# An antibody Fv against the helical face of a FAS1 domain

One lysine on the target, a FAS1 domain-containing protein, sat where the antibody's two chains met, with a heavy-chain tryptophan against it and light-chain backbone hydrogen-bonded to it. All structures and binding effects described here are computed predictions and may be mistaken.

Target sequence: MADIVDTAVNAGSFSTLVAAVKAAGLVDTLKGTGPFTVFAPTDEAFAKLPKGTVDALLQDIPKLKKILTYHVVSGKVMAADVVKLKSAKTVEGEDVKIDASNGVKINNATVTTPDVAADNGVIHIIDTVLIPA

Starting Fv: VH: QVQLVQSGAEVKKPGASVKVSCKASGYTFTSYFINWVRQATGQGLEWMGWINPGTGVTGYAQKFQGRVTMTRNTSISTAYMELSSLRSEDTAVYYCARPPTPGRLLGFAYWGQGTTVTVSS VL: QSVLTQPPSVSAAPGQKVTISCSGSSSNIGRLLVSWYQQLPGTAPKLLIYDNDKRPSGIPDRFSGSKSGTSATLGITGLQTGDEADYYCGTLDSSSSLSIVFGGGTKLTVL

Antibody residues carry H: or L: for the heavy or light chain, and target residues have no prefix. Numbering is sequential along each chain rather than by an antibody scheme.

In the starting model, the light chain covered the target's N-terminal stretch, where L:R31 formed salt bridges with D3 and D6. The heavy chain lay along the helix from S15 to K22, the shared lysine, and reached across to V54, D55 and L58. Each mutant was compared with the parent sequence, meaning the best design up to that point.

## CDR-L3 and the heavy-chain loops

The first mutant, H:G103Q + L:S94K + L:S99W, ranked far lower than the parent sequence. L:S94 had hydrogen-bonded to D6 and K31, while H:G103 and L:S99 only grazed the target. The mutant could not be placed reliably, so its contacts are unknown. A lysine beside K31 might be repelled, but all three substitutions also added bulk.

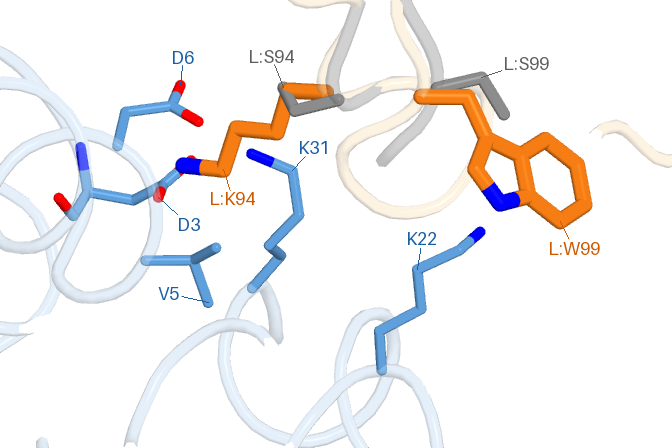
L:S94K and L:S99W overlaid on the parent pose near D6, K22 and K31, with old side chains gray, new ones orange and target residues blue. Only one of the repeated predictions is pictured each time, with dashes for its possible hydrogen bonds; the text goes by what most predictions agree on, which may be fewer bonds.

For H:W50Q + L:S94Y, the predicted effect was strongly negative. The indole of H:W50 in CDR-H2 had rested against K22, offering the broad face that suits a lysine's long side chain. Glutamine offers much less, and tyrosine may not have fitted the serine's place by D6 and K31. No dependable complex emerged to distinguish these possibilities.

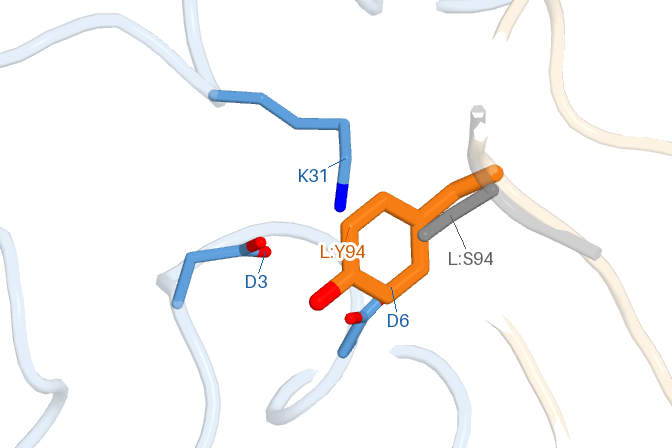
L:S94Y superimposed on the parent pose, beside D3, D6 and K31.

H:T55V + H:T58W + H:G103I was expected to be a much weaker binder. H:T55 had packed against V54, H:T58 had brushed A23, and H:G103 in CDR-H3 had skimmed G12, S13, S15 and D43. The mutant's position was uncertain. Light contact need not mean spare room, and either tryptophan or isoleucine could have crowded the surface.

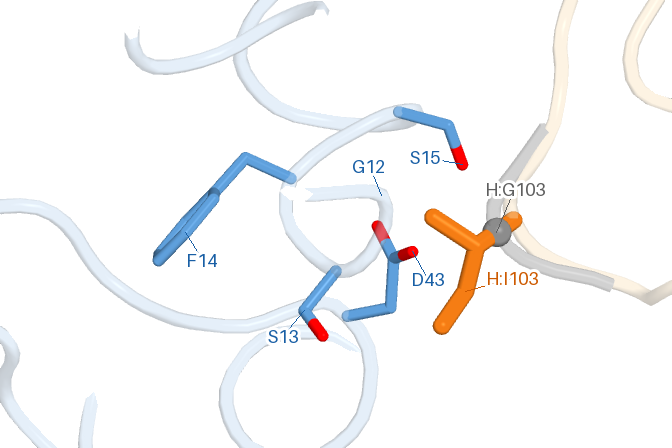
H:G103I set into the parent pose, with the G12 to S15 stretch and D43.

## CDR-H2 and the light-chain contacts near D6

H:G54L + L:L32Y ranked far lower. H:G54 had made no persistent target contact, whereas L:L32 in CDR-L1 had lain against D6 and V9. Replacing a glycine can distort a loop even away from the target, but without a trustworthy model of the pair, neither substitution could be singled out.

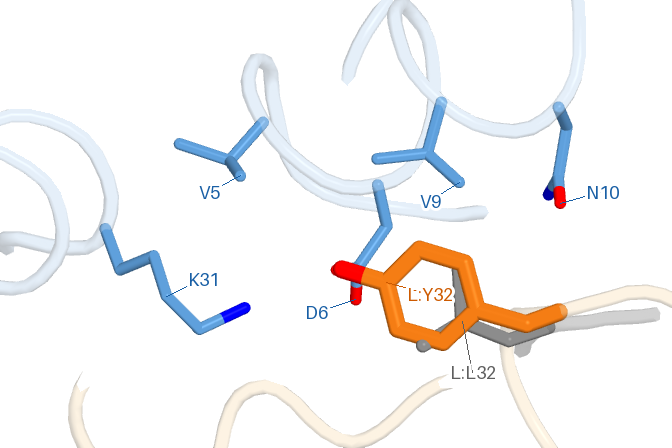
L:L32Y laid over the parent pose, near D6, V9, N10 and K31.

Combining H:G59P + L:S94H had a large negative predicted effect. H:G59 had been at the fringe of K22, and proline would restrict its backbone sharply. Histidine can form hydrogen bonds, but probably not with the geometry that the short serine used at D6 and K31. No clear binding mode remained.

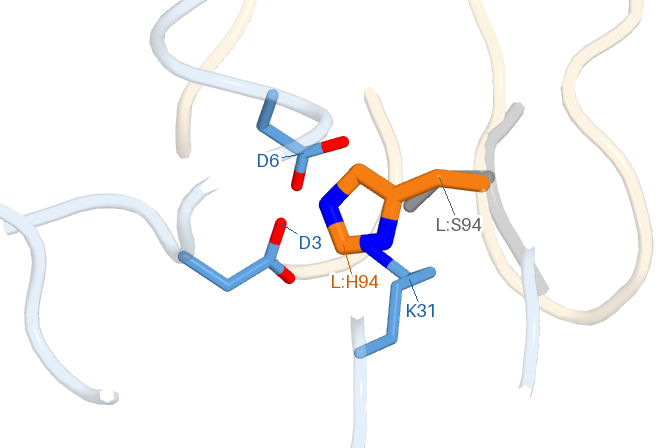
L:S94H placed on the parent pose, alongside D3, D6 and K31.

The mutant H:T55F + L:L92G + L:S94V also ranked far lower, and its docking was unresolved. Valine lacked the hydroxyl of L:S94, glycine removed a CDR-L3 side chain that had just reached V9, and phenylalanine put a large ring where threonine had met V54. Any of these could have contributed.

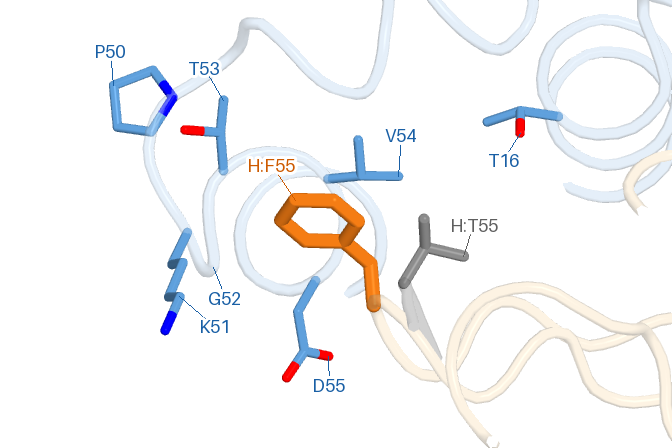
H:T55F overlaid on the parent pose, with T16 and the P50 to D55 segment.

A much weaker binder was predicted for H:T55H + H:R104K + L:L33T. Besides altering the V54 contact, it changed two neighbours of N10: H:R104 had hydrogen-bonded to its backbone, and L:L33 had packed against it. The shorter lysine and threonine may have fallen out of reach, though there was no reliable structure to check.

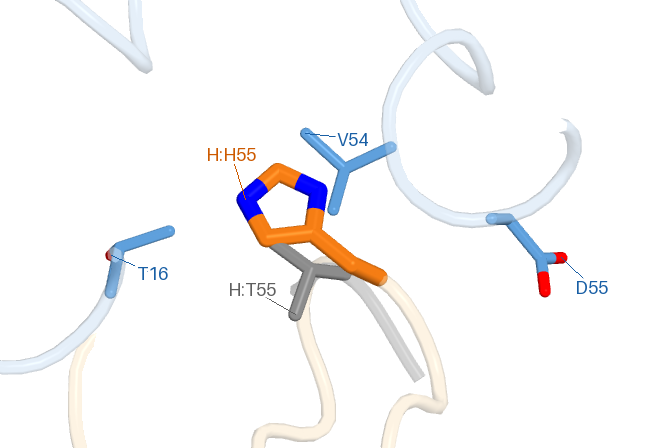
H:T55H on the parent pose, near T16, V54 and D55.

With H:G59L + L:L98V, the predicted effect was again strongly negative. L:L98 had spanned V9 and V27 while its backbone bonded to K22. Valine is shorter and branches nearer the backbone, so it may have served this patch poorly, and leucine at H:59 may have crowded K22. The antibody found no convincing orientation.

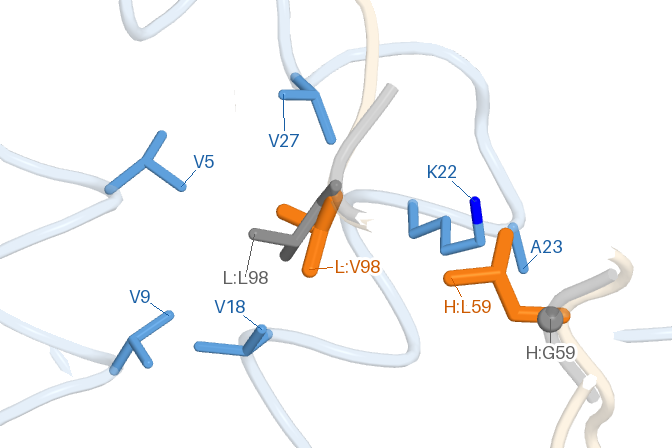
L:L98V and H:G59L superimposed on the parent pose, around V9, K22, A23 and V27.

L:L32Y + L:L92F + L:S96D ranked higher and became the parent sequence. L:Y32 kept the leucine's packing against D6 and V9 and added hydrogen bonds to D6 and K31, a natural role for a ring tipped with a hydroxyl. L:F92 settled against V9, which leucine had only grazed, while L:D96, like the serine before it, made no lasting contact.

Nearby, L:R31 gained packing against D6 and L:L33 gained a backbone hydrogen bond to N10. L:S94 lost its bond to D6, and L:S97 now bonded to K22 through its side chain instead of its backbone. The aromatic residues plausibly explain the gain, although neither was tested alone. Since L:L32Y had fared badly with H:G54L, either that partner was harmful or the tyrosine needed its new companions.

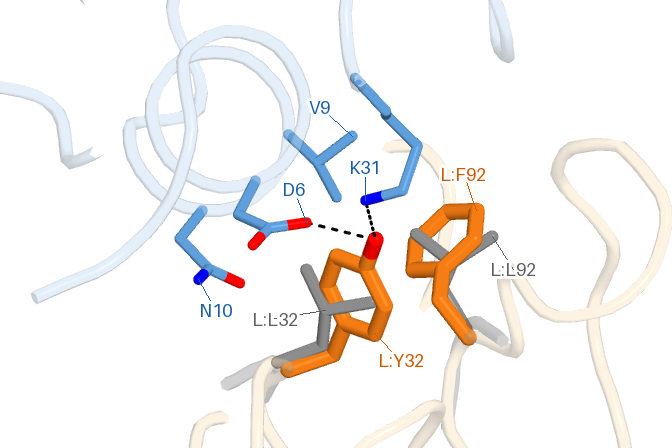
L:L32Y and L:L92F with target residues D6, V9, N10 and K31.

## Around V9, V27 and K31

H:G103T + L:Y32H ranked far lower than the new parent sequence and gave no credible complex. Histidine is aromatic and polar but shorter than tyrosine, so it might not have reached both D6 and K31. Threonine meanwhile introduced a branched side chain where glycine had passed close to G12 and S13.

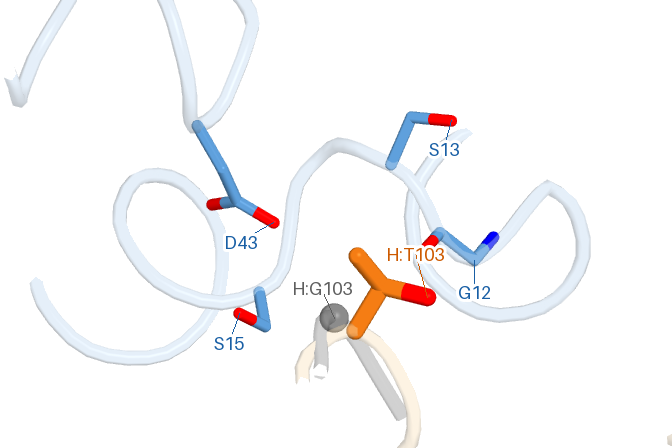
H:G103T laid onto the parent pose, beside G12, S13, S15 and D43.

The predicted effect of H:T55Y + H:T58Y + L:L98Q was strongly negative. Large rings replaced the threonines near V54 and A23, and a polar amide replaced the leucine against V27. The backbone bond from L:98 to K22 could in principle survive substitution, but the mutant's placement was too uncertain to tell.

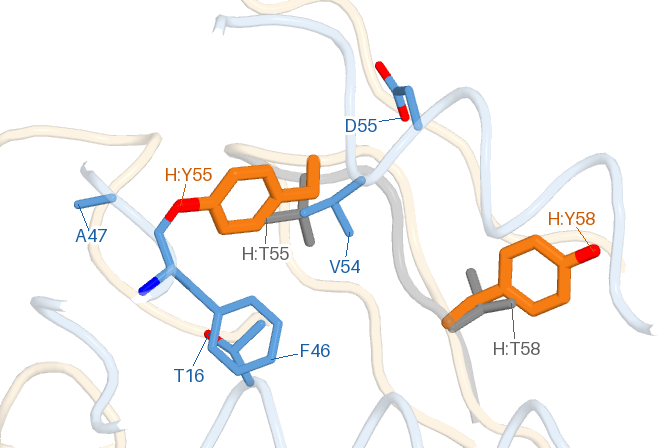
H:T55Y and H:T58Y overlaid on the parent pose, with T16, F46, A47, V54 and D55.

H:F33L + H:G103D + L:Y32L was expected to bind much more weakly, and no arrangement was well supported. In CDR-H1, it removed the ring that had covered S15 and A19. Aspartate at H:103 risked repulsion from D43, and the return to leucine at L:32 gave up the hydroxyl that could bond to D6 and K31.

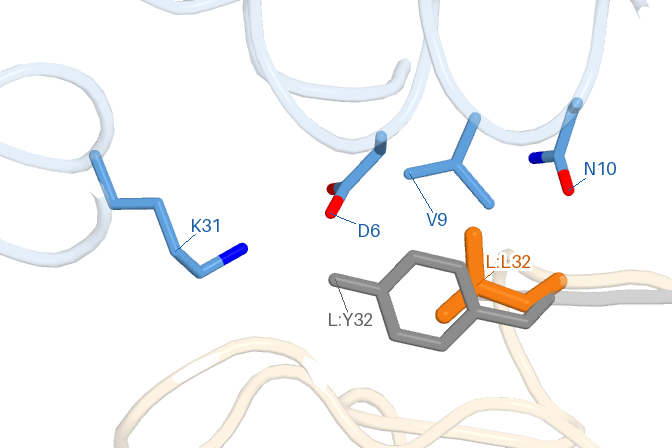
L:Y32L set on the parent pose, near D6, V9, N10 and K31.

H:G59A + L:Y32F + L:L98I ranked far lower as well. These were conservative substitutions: a methyl added near K22, a hydroxyl removed beside D6 and K31, and a branch moved next to V27. Even so, the complex was no longer well defined. Loss of the tyrosine's hydrogen bonds is an attractive explanation, but the other two positions had also been changed together in an earlier unfavourable mutant.

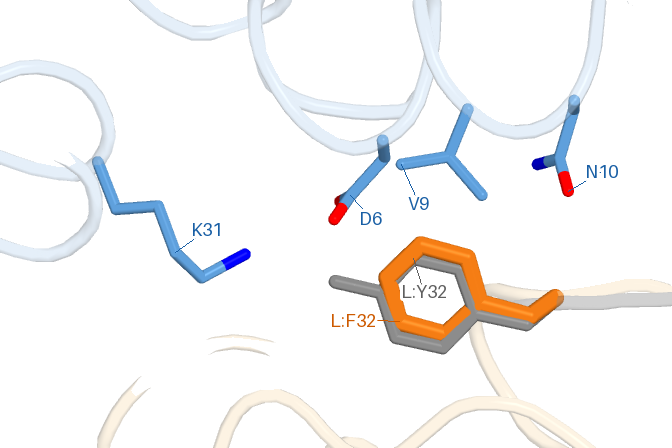
L:Y32F superimposed on the parent pose, with D6, V9, N10 and K31.

For H:G103Q + L:S94T + L:L98Y, the prediction was a much weaker binder. Each substitution enlarged a residue near the target: H:G103 by the G12 loop, L:S94 against K31 and L:L98 against V27. Crowding was a reasonable inference, though no new contacts could be assigned with confidence.

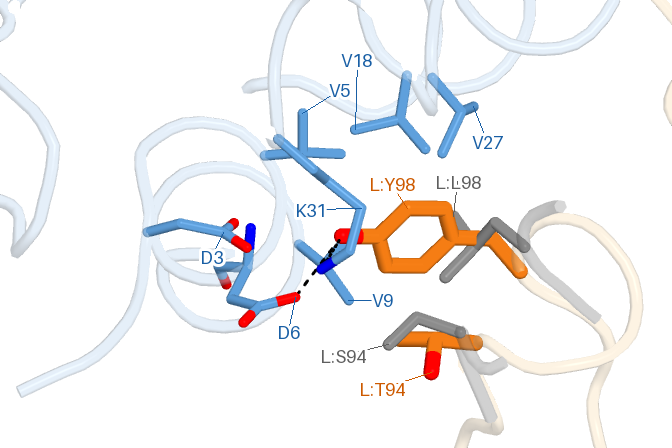
L:L98Y and L:S94T shown with D6, V9, V18, V27 and K31.

## CDR-H1 and CDR-L1

H:F33H + L:G30M had a positive predicted effect, and both substitutions were carried forward. H:H33 preserved the packing against S15 and A19 with a smaller, more polar ring, which may suit a surface bearing a serine. L:M30 reached the target's M1, adding a nonpolar contact where glycine had made no steady one.

Elsewhere, H:T55 gained packing against L58 and a backbone hydrogen bond to Q59, and the backbone of H:P102 bonded to S15. This suggested a small resettling of the heavy chain, but the credit could not be divided between the substitutions.

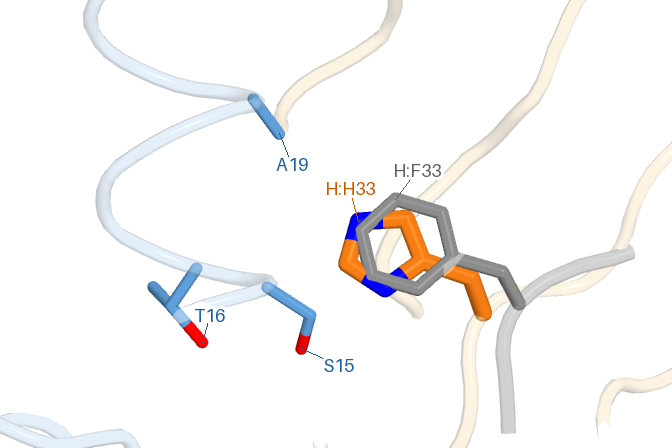
H:F33H beside target residues S15, T16 and A19.

Against that parent sequence, H:H33L + L:Y32L + L:S99A ranked far lower and lacked a dependable binding mode. L:S99 had no stable target contact, so suspicion fell on the loss of the ring over S15 and A19 and of the tyrosine's bonds to D6 and K31. Both leucine substitutions had also appeared together before, so their effects remained entangled.

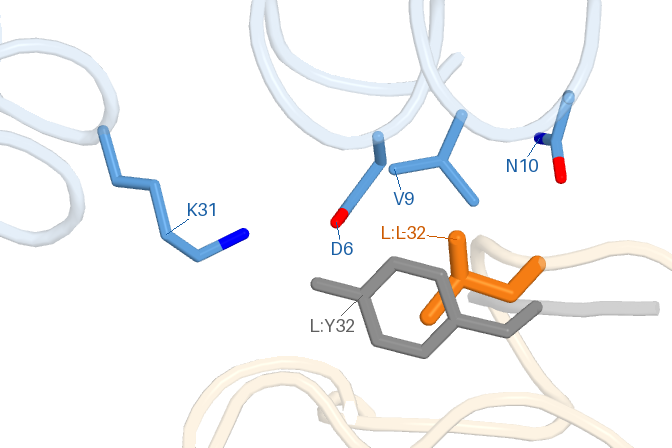
L:Y32L with target residues D6, V9, N10 and K31.

## The whole interface

The best design carried H:F33H + L:G30M + L:L32Y + L:L92F + L:S96D. It ranked far higher than the starting Fv, and its interface was modelled with confidence.

Its sequence: VH: QVQLVQSGAEVKKPGASVKVSCKASGYTFTSYHINWVRQATGQGLEWMGWINPGTGVTGYAQKFQGRVTMTRNTSISTAYMELSSLRSEDTAVYYCARPPTPGRLLGFAYWGQGTTVTVSS VL: QSVLTQPPSVSAAPGQKVTISCSGSSSNIMRYLVSWYQQLPGTAPKLLIYDNDKRPSGIPDRFSGSKSGTSATLGITGLQTGDEADYYCGTFDSSDSLSIVFGGGTKLTVL

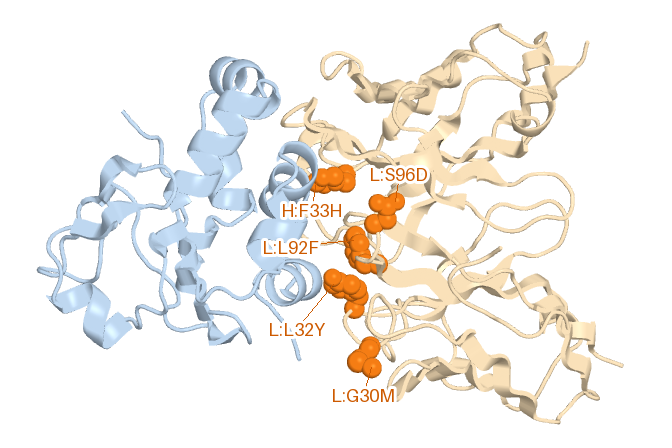
The final complex, with the target pale blue, the binder pale orange and side chains that differ from the start as orange spheres.

On the light chain, the predictions favoured a mixture of packing and polar bonds around D6, V9 and K31. That meant tyrosine at L:32 to engage all three, phenylalanine at L:92 against V9, and arginine at L:31 for the acidic D3 and D6, despite its closeness to K31. Methionine at L:30 covered M1, and leucine at L:98 met V27.

On the heavy chain, they favoured a ring at H:33 over S15 and A19, with nonpolar H:V57 against A19 and L58, H:L105 against S15 and V18, and H:R72 paired with D55. The central K22 was held by the face of H:W50 and by hydrogen bonds from L:S97 and the backbones of H:Y60 and L:L98.

The predictions argued against replacing glycine at H:59 or H:103, enlarging L:S94, or exchanging H:T55, L:L98 or L:Y32, even conservatively. Every mutant combined substitutions, so these cautions rest on recurring patterns rather than isolated tests. Overall, the favoured designs kept those residues and extended the light chain's hold on the target's N-terminal stretch.